Client: My target is a STAS domain-containing protein from the Bacteroidota/Chlorobiota group.

Target sequence: MMVSHQNAKAASIQLGTNVLGGADAVEFSTLVRELGDKGVTTLVIDMSNVQIMNSSGLGMLVASLSTMRKFGGTVKFAAVPEKVQTLLTMTHLNSVFQMYPTTQEALDSQ

Starting nanobody, numbered sequentially: QVQLVESGGGLVQPGRSLRLSCAASGYTGELLYVAWYRQAPGKQRELVASIFLDENTYYADSVKGRFTISRDNGKNTVYLQMNSLKPEDTAVYYCNVIQLDYWGQGTQVTVSS

Co-folded model of the target and the binder:
């Protein structure tokens, strides 16, 4: 996972190829909380490298929204692969998360 | 160990109401996204209603205005209030908690005249 700051209030996390939960979910949740503690209120999840995601992986992304909302912020998705878009539609989480073609577009949308 | 139990199904006449419960035990975290699905004989499982953080709810068009999803924050329990039941609502109802990647056993709802 790679973190990039746009400014004090906006950051992005680029996910790896396999998003399956487990130990990665613990690392990810720690990172999201640290960003919130530093004042980040717009978090963009960059999925350009994602090849595989299951329900546990999607669940950790759902948890990131819960965490960011506790800091008064939100989570946006960028570069969502078609398989992940299908998963979001099947669960109707596509109505919960704003999605953008690129990370920069998601960051600029505020 | 995590256990997810649906309850509250039964046989009722059209126009009556039932309240389904989905209780999670052995899980100490917050239930962030919970969905009710149903599957009628010979049909695919379909999403009926879902609730995210008590704020964002979704209802299938076939149940909108009749069904209400809610949760009890203190009990790790999600409810589906089903009013004005129709024979077309006959199905096994399942709850799913996405962060657990878990399905319950289901509870049968039968609506017949």
């Amino acid at each position: 996972m790679m973190v990039s700051h746009q400014n004090a209030k906006a950051a992005s996390i680029q996910l790896g190829t396999n998003v399956l939960g487990g130990a990665d979910a613990v690392e990810f949740s720690t990172l999201v909380r640290e960003l919130g503690d530093k004042g980040v209120t717009t978090l963009v999840i960059d999925m350009s490298n994602v090849q595989i995601m299951n329900s546990s992986g999607l669940g950790m992304l759902v948890a990131s929204l819960s965490t960011m909302r506790k800091f008064g912020g939100t989570v946006k998705f960028a570069a969502v692969p078609e398989k992940v878009q299908t998963l979001l539609t099947m669960t109707h989480l596509n109505s919960v998360f704003q999605m953008y073609p690129t990370t920069q577009e998601a960051l600029d949308s505020q | 160990q995590v256990q997810l139990v649906e309850s509250g199904g039964g046989l009722v006449q059209p126009g009556r109401s039932l309240r389904l419960s989905c209780a999670a035990s052995g899980y100490t975290g917050e239930l962030l996204y919970v969905a009710w699905y149903r599957q009628a004989p010979g049909k695919q499982r379909e999403l009926v209603a879902s609730i995210f953080l008590d704020e964002n709810t979704y209802y299938a068009d076939s149940v909108k205005g009749r069904f209400t999803i809610s949760r009890d924050n203190g009990k790790n329990t999600v409810y589906l209030q089903m009013n004005s039941l129709k024979p077309e609502d006959t199905a096994v109802y399942y709850c799913n908690v996405i962060q657990l990647d878990y399905w319950g056993q289901g509870t049968q709802v039968t609506v017949s005249s």

Where is the site?

Consultant: On a mostly helical surface spanning the target's S55 to R69 and L87 to V96, with H92 in a loop. All structures and binding effects here are computed predictions, not experimental findings.

Client: In the binder's CDR2, F52 touches the target's V62, L65 and V96, and L53 touches S66 and R69. Does F52Y with L53V strengthen or weaken the complex?

Consultant: It is predicted to weaken it. No reliable pose emerges, though burying a hydroxyl among hydrophobic residues could be costly.

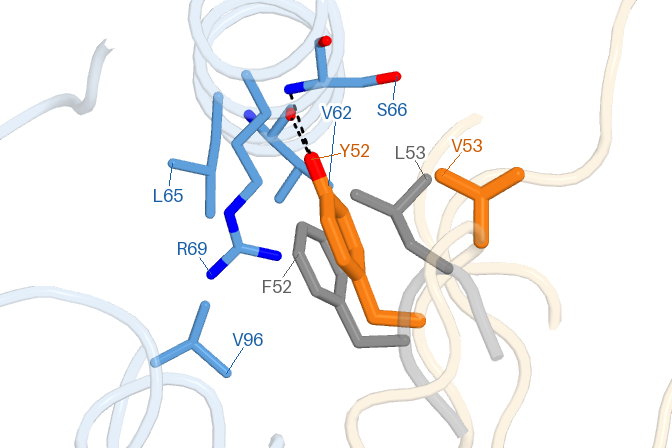
F52Y and L53V near target V62, L65, S66, R69 and V96, with old side chains gray, new ones orange and the target blue. Only one of the repeated predictions is pictured each time, with dashes for its possible hydrogen bonds; the text counts only contacts that most of the models share.

Client: Would you expect F52W with L53Y, at those same contacts, to loosen the hold?

Consultant: Yes, the modelled hold loosens. The pose is again uncertain; two larger rings may crowd the helix.

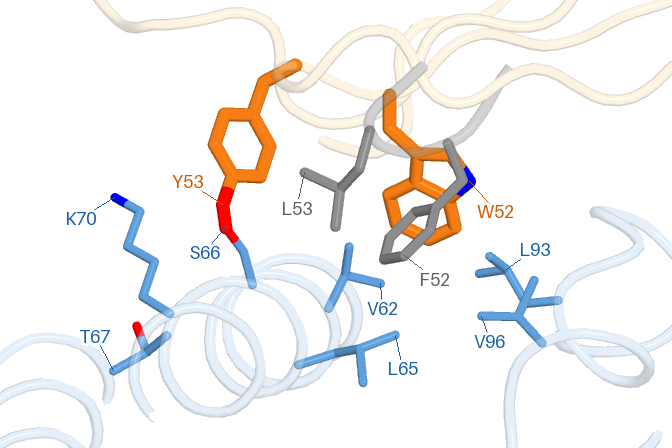
F52W and L53Y near target V62, L65, S66 and V96.

Client: Identify the impact of L31I with F52V. The binder's L31, in CDR1, has no steady contact, while F52 lies against that hydrophobic patch.

Consultant: Predicted binding strength increases greatly, making this the best design so far. I31 has no steady contact either. V52 meets the target's L93 and V96, and the binder's L53 gains V62 and L65. A smaller residue 52 may let its neighbor settle in, although L31I could contribute.

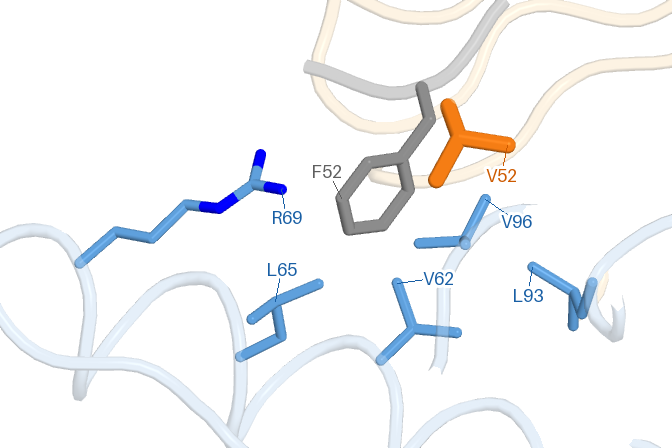
F52V near target V62, L65, L93 and V96.

Client: In that design's CDR1, L32 touches the target's V62 and A63, while Y33 contacts T91 and L93 and hydrogen-bonds to T91's backbone. How does L32I with Y33M change affinity?

Consultant: It probably lowers it sharply. No dependable pose is predicted, but methionine lacks both tyrosine's ring and its hydroxyl.

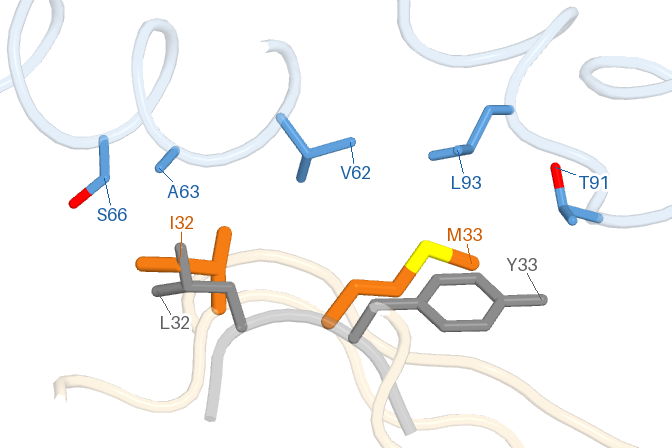
L32I and Y33M near target V62, A63, T91 and L93.

Client: Does Y33F with Q99E strengthen or weaken the complex? Y33 has that backbone bond, and CDR3's Q99 rests against the target's G59.

Consultant: It weakens the modelled complex. F33 still touches T91 and L93 but loses the hydrogen bond, a plausible cause. E99 only grazes the target's S56 and G59.

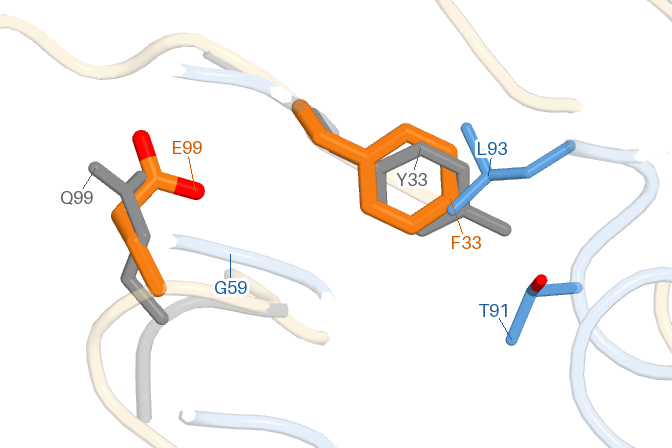
Y33F and Q99E near target G59, T91 and L93.

Client: Would you expect L32F with Y33R to loosen the hold, replacing the residues against the target's V62, A63, T91 and L93?

Consultant: Yes, it is predicted to loosen. F32 adds the target's S66, R33 preserves tyrosine's contacts and backbone bond, and the binder's I98 shifts from S55 to G59. These contacts don't explain the decline, though a charge beside L93 may be unfavorable.

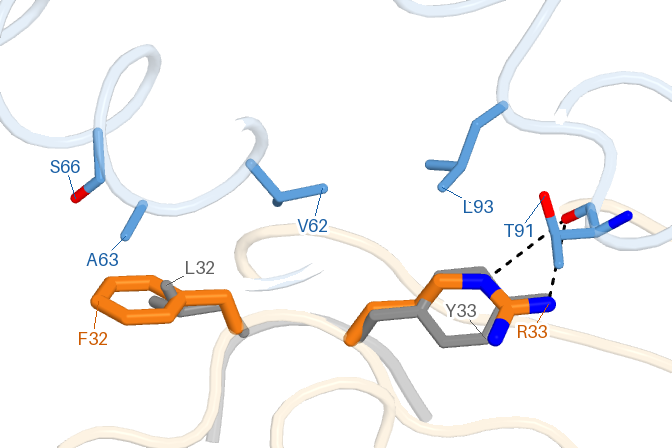
L32F and Y33R near target V62, A63, S66, T91 and L93.

Client: Identify the impact of L53V with Y58N in CDR2. L53 now spans the target's V62, L65, S66 and R69, and Y58 lies against H92.

Consultant: Computed binding strength decreases greatly, with no trustworthy pose. Both side chains shrink, possibly leaving their partners uncovered.

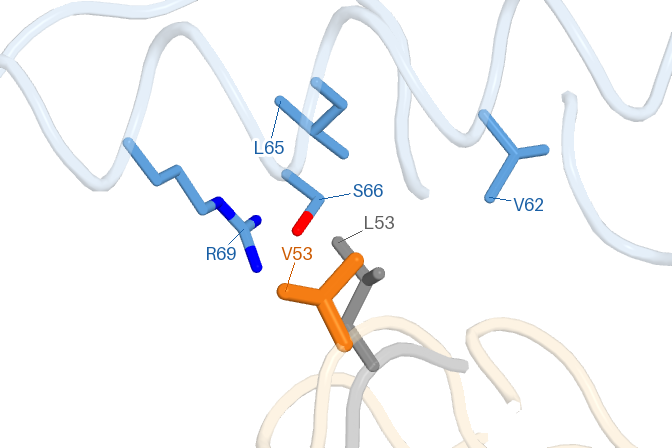
L53V near target V62, L65, S66 and R69.

Client: How does L53Q with Q99N change affinity, given L53's helix contacts and Q99's contact with the target's G59?

Consultant: The prediction lowers it. Q53 hydrogen-bonds to the target's S66 but leaves V62, L65 and R69, and N99 merely brushes S55. The binder's N56 gains a bond to R69, while its V52 loses L93. The polar gains apparently cannot replace hydrophobic packing.

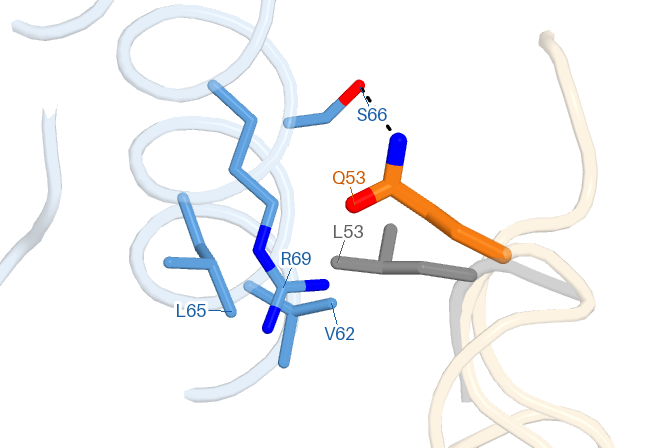
L53Q near target V62, L65, S66 and R69.

Client: Y33 bonds to the target's T91, and V52 touches L93 and V96. Does Y33N with V52L strengthen or weaken the complex?

Consultant: It is expected to weaken it greatly, and the pose is uncertain. Asparagine may fall short of T91, or leucine may crowd the patch.

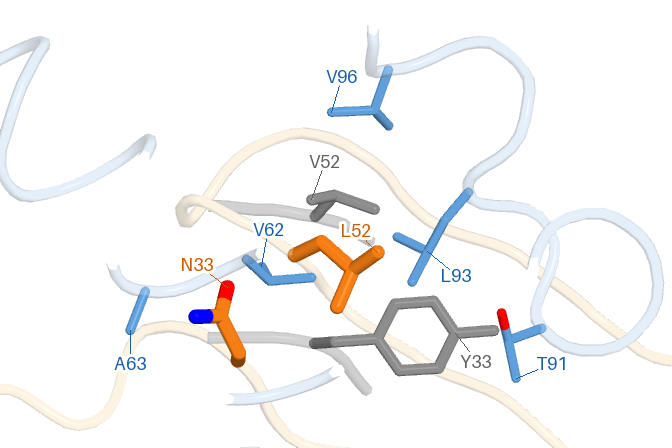
Y33N and V52L near target T91, L93 and V96.

Client: Would you expect V52Y with D101N to loosen the hold? V52 sits on the target's L93 and V96, and CDR3's D101 touches S55.

Consultant: Yes, the predicted hold loosens greatly, with no convincing pose. That fits limited room at position 52, but the lost charge at 101 could also matter.

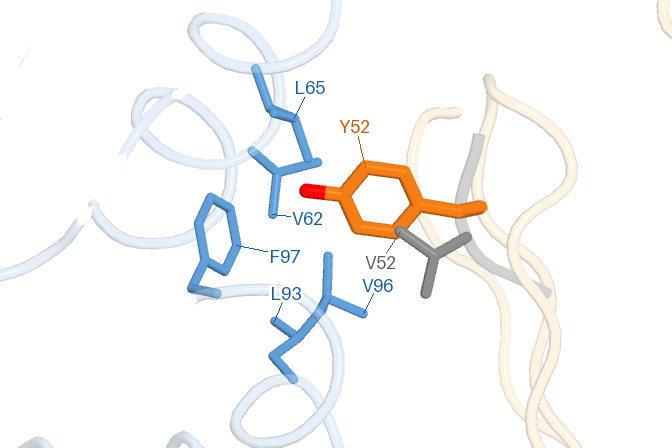
V52Y near target V62, L65, L93 and V96.

Client: Identify the impact of L32F with L53K. Both leucines touch the target's helix around V62.

Consultant: Modelled binding strength decreases steeply. The placement is unreliable, but lysine would bring positive charge near the target's R69 and K70.

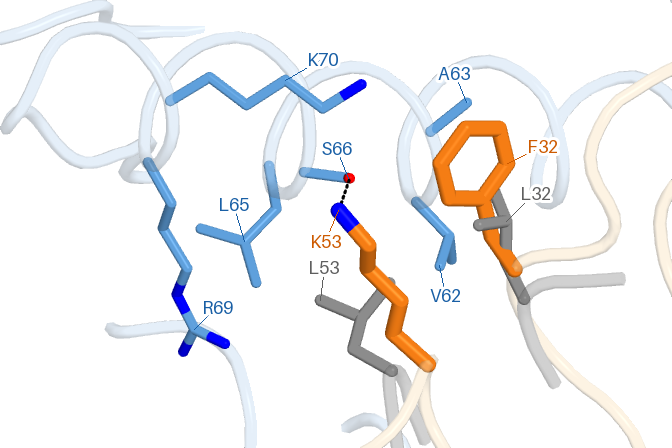
L32F and L53K near target V62, A63, R69 and K70.

Client: How does L32T with L53E, replacing those same leucines, change affinity?

Consultant: Predicted affinity falls. T32 adds the target's S66, E53 hydrogen-bonds to S66, and the binder's E30 bonds to S66 and forms a salt bridge with K70. However, E53 leaves V62 and L65, V52 loses L93, and framework L47 loses H92. Again, the lost packing seems to matter more.

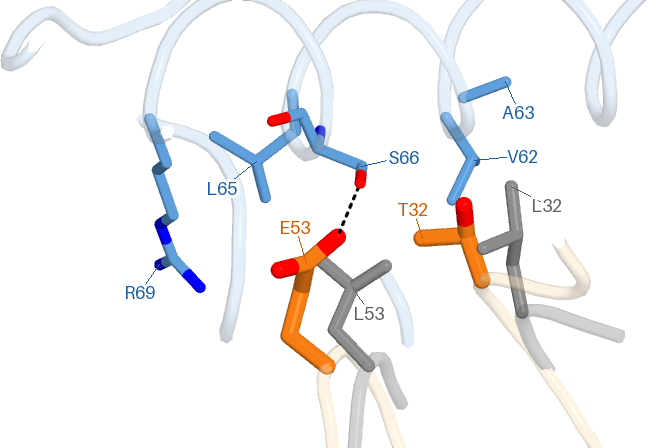
L32T and L53E near target V62, A63, L65, S66 and R69.

Client: Does Y33D with L53F strengthen or weaken the complex? Y33 covers the target's T91 and L93, and L53 spans V62 to R69.

Consultant: It weakens it greatly in the prediction, leaving no clear pose. Aspartate cannot ordinarily donate tyrosine's hydrogen bond, and phenylalanine may be too bulky.

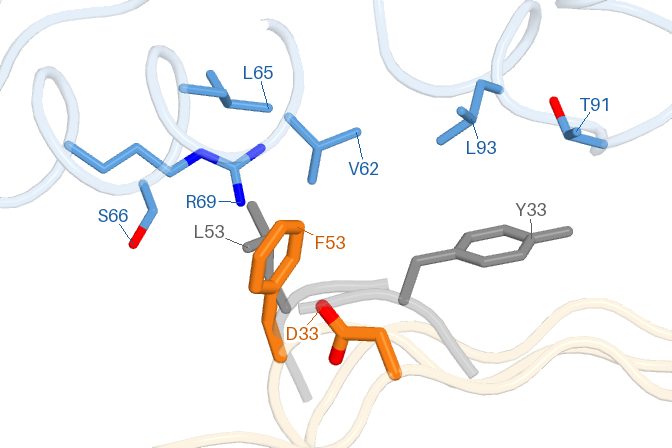
Y33D and L53F laid onto the earlier design's pose, near target V62, L65, T91 and L93.

Client: Would you expect Q99E with D101E to loosen the hold? The old residues touch the target's G59 and S55, respectively.

Consultant: No, the predicted hold is about unchanged, so neither substitution is kept. E101 touches the target's N54 and hydrogen-bonds to S55 and S56, E99 skims S56, and the binder's L47 loses H92. Gains and losses may cancel.

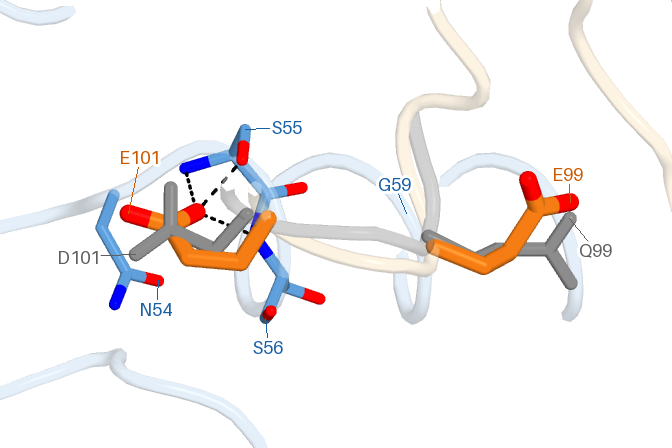
Q99E and D101E near target N54, S55, S56 and G59.

Client: Identify the impact of N56Y with I98L. CDR2's N56 grazes the target's R69, and CDR3's I98 touches S55 and L58.

Consultant: Predicted binding strength increases, and both join the best design so far. Y56 hydrogen-bonds to R69 and lies against it and V96. L98 adds the target's G59 and a backbone-to-backbone bond with S56. Either may help by extending the interface while sparing its center.

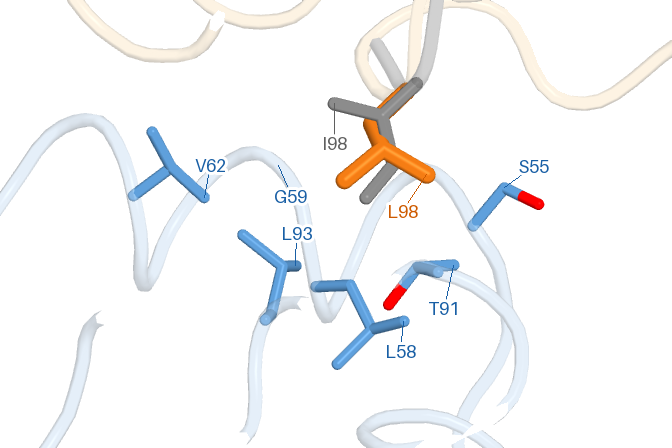
I98L near target S55, L58, G59 and T91.

Client: How does T28K with Q99E change affinity? CDR1's T28 has no steady contact, and Q99 now only brushes the target's S55, S56 and G59.

Consultant: It raises the computed affinity, so both are kept. K28 makes no steady contact and E99 just grazes S55, so direct contacts don't explain it. The binder's L98 trades its S55 and G59 packing and S56 bond for the target's T91 and L93, and framework Y37 bonds to M90's backbone. The effect may be indirect, since Q99E brings no gain in its earlier pairings.

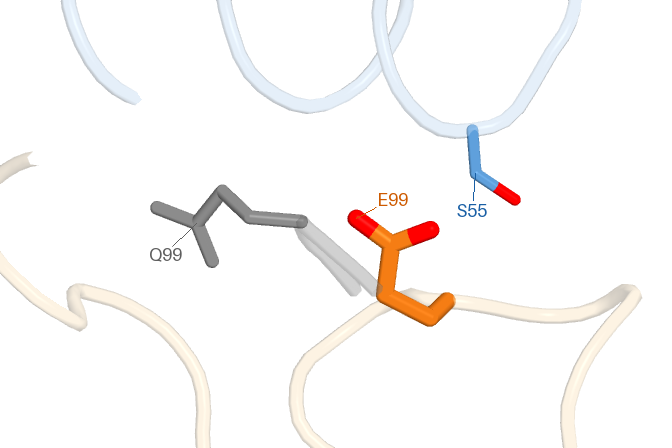
Q99E near target S55, with the old binder laid onto the new pose.

Client: Which design is best overall?

Consultant: That last variant, carrying T28K, L31I, F52V, N56Y, I98L and Q99E. It has a confident pose and is predicted to bind far better than the start.

Final sequence: QVQLVESGGGLVQPGRSLRLSCAASGYKGEILYVAWYRQAPGKQRELVASIVLDEYTYYADSVKGRFTISRDNGKNTVYLQMNSLKPEDTAVYYCNVLELDYWGQGTQVTVSS

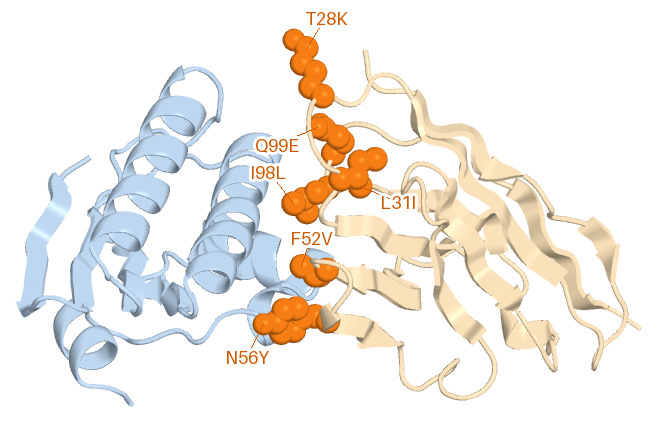
The final complex, target pale blue and binder pale orange, with side chains that differ from the start as orange spheres.

Client: What does this target want from a binder?

Consultant: The predictions favor compact hydrophobic side chains at the center: the binder's L32 against the target's V62 and A63, V52 against L93 and V96, L53 against V62 and L65, and L98 against L58, T91 and L93. They favor tyrosines at 33 and 37 bonding to the backbones of T91 and M90, and at 56 and 58 covering V96 and H92. Around these, the binder's L47 touches H92, E55 forms a salt bridge with R69, and the backbones of L98 and L100 bond to S55.

Substitutions come in pairs, so individual credit remains uncertain. Still, the predictions argue against large rings at 52, replacing L32, Y33 or L53, and trading hydrophobic packing for extra polar bonds.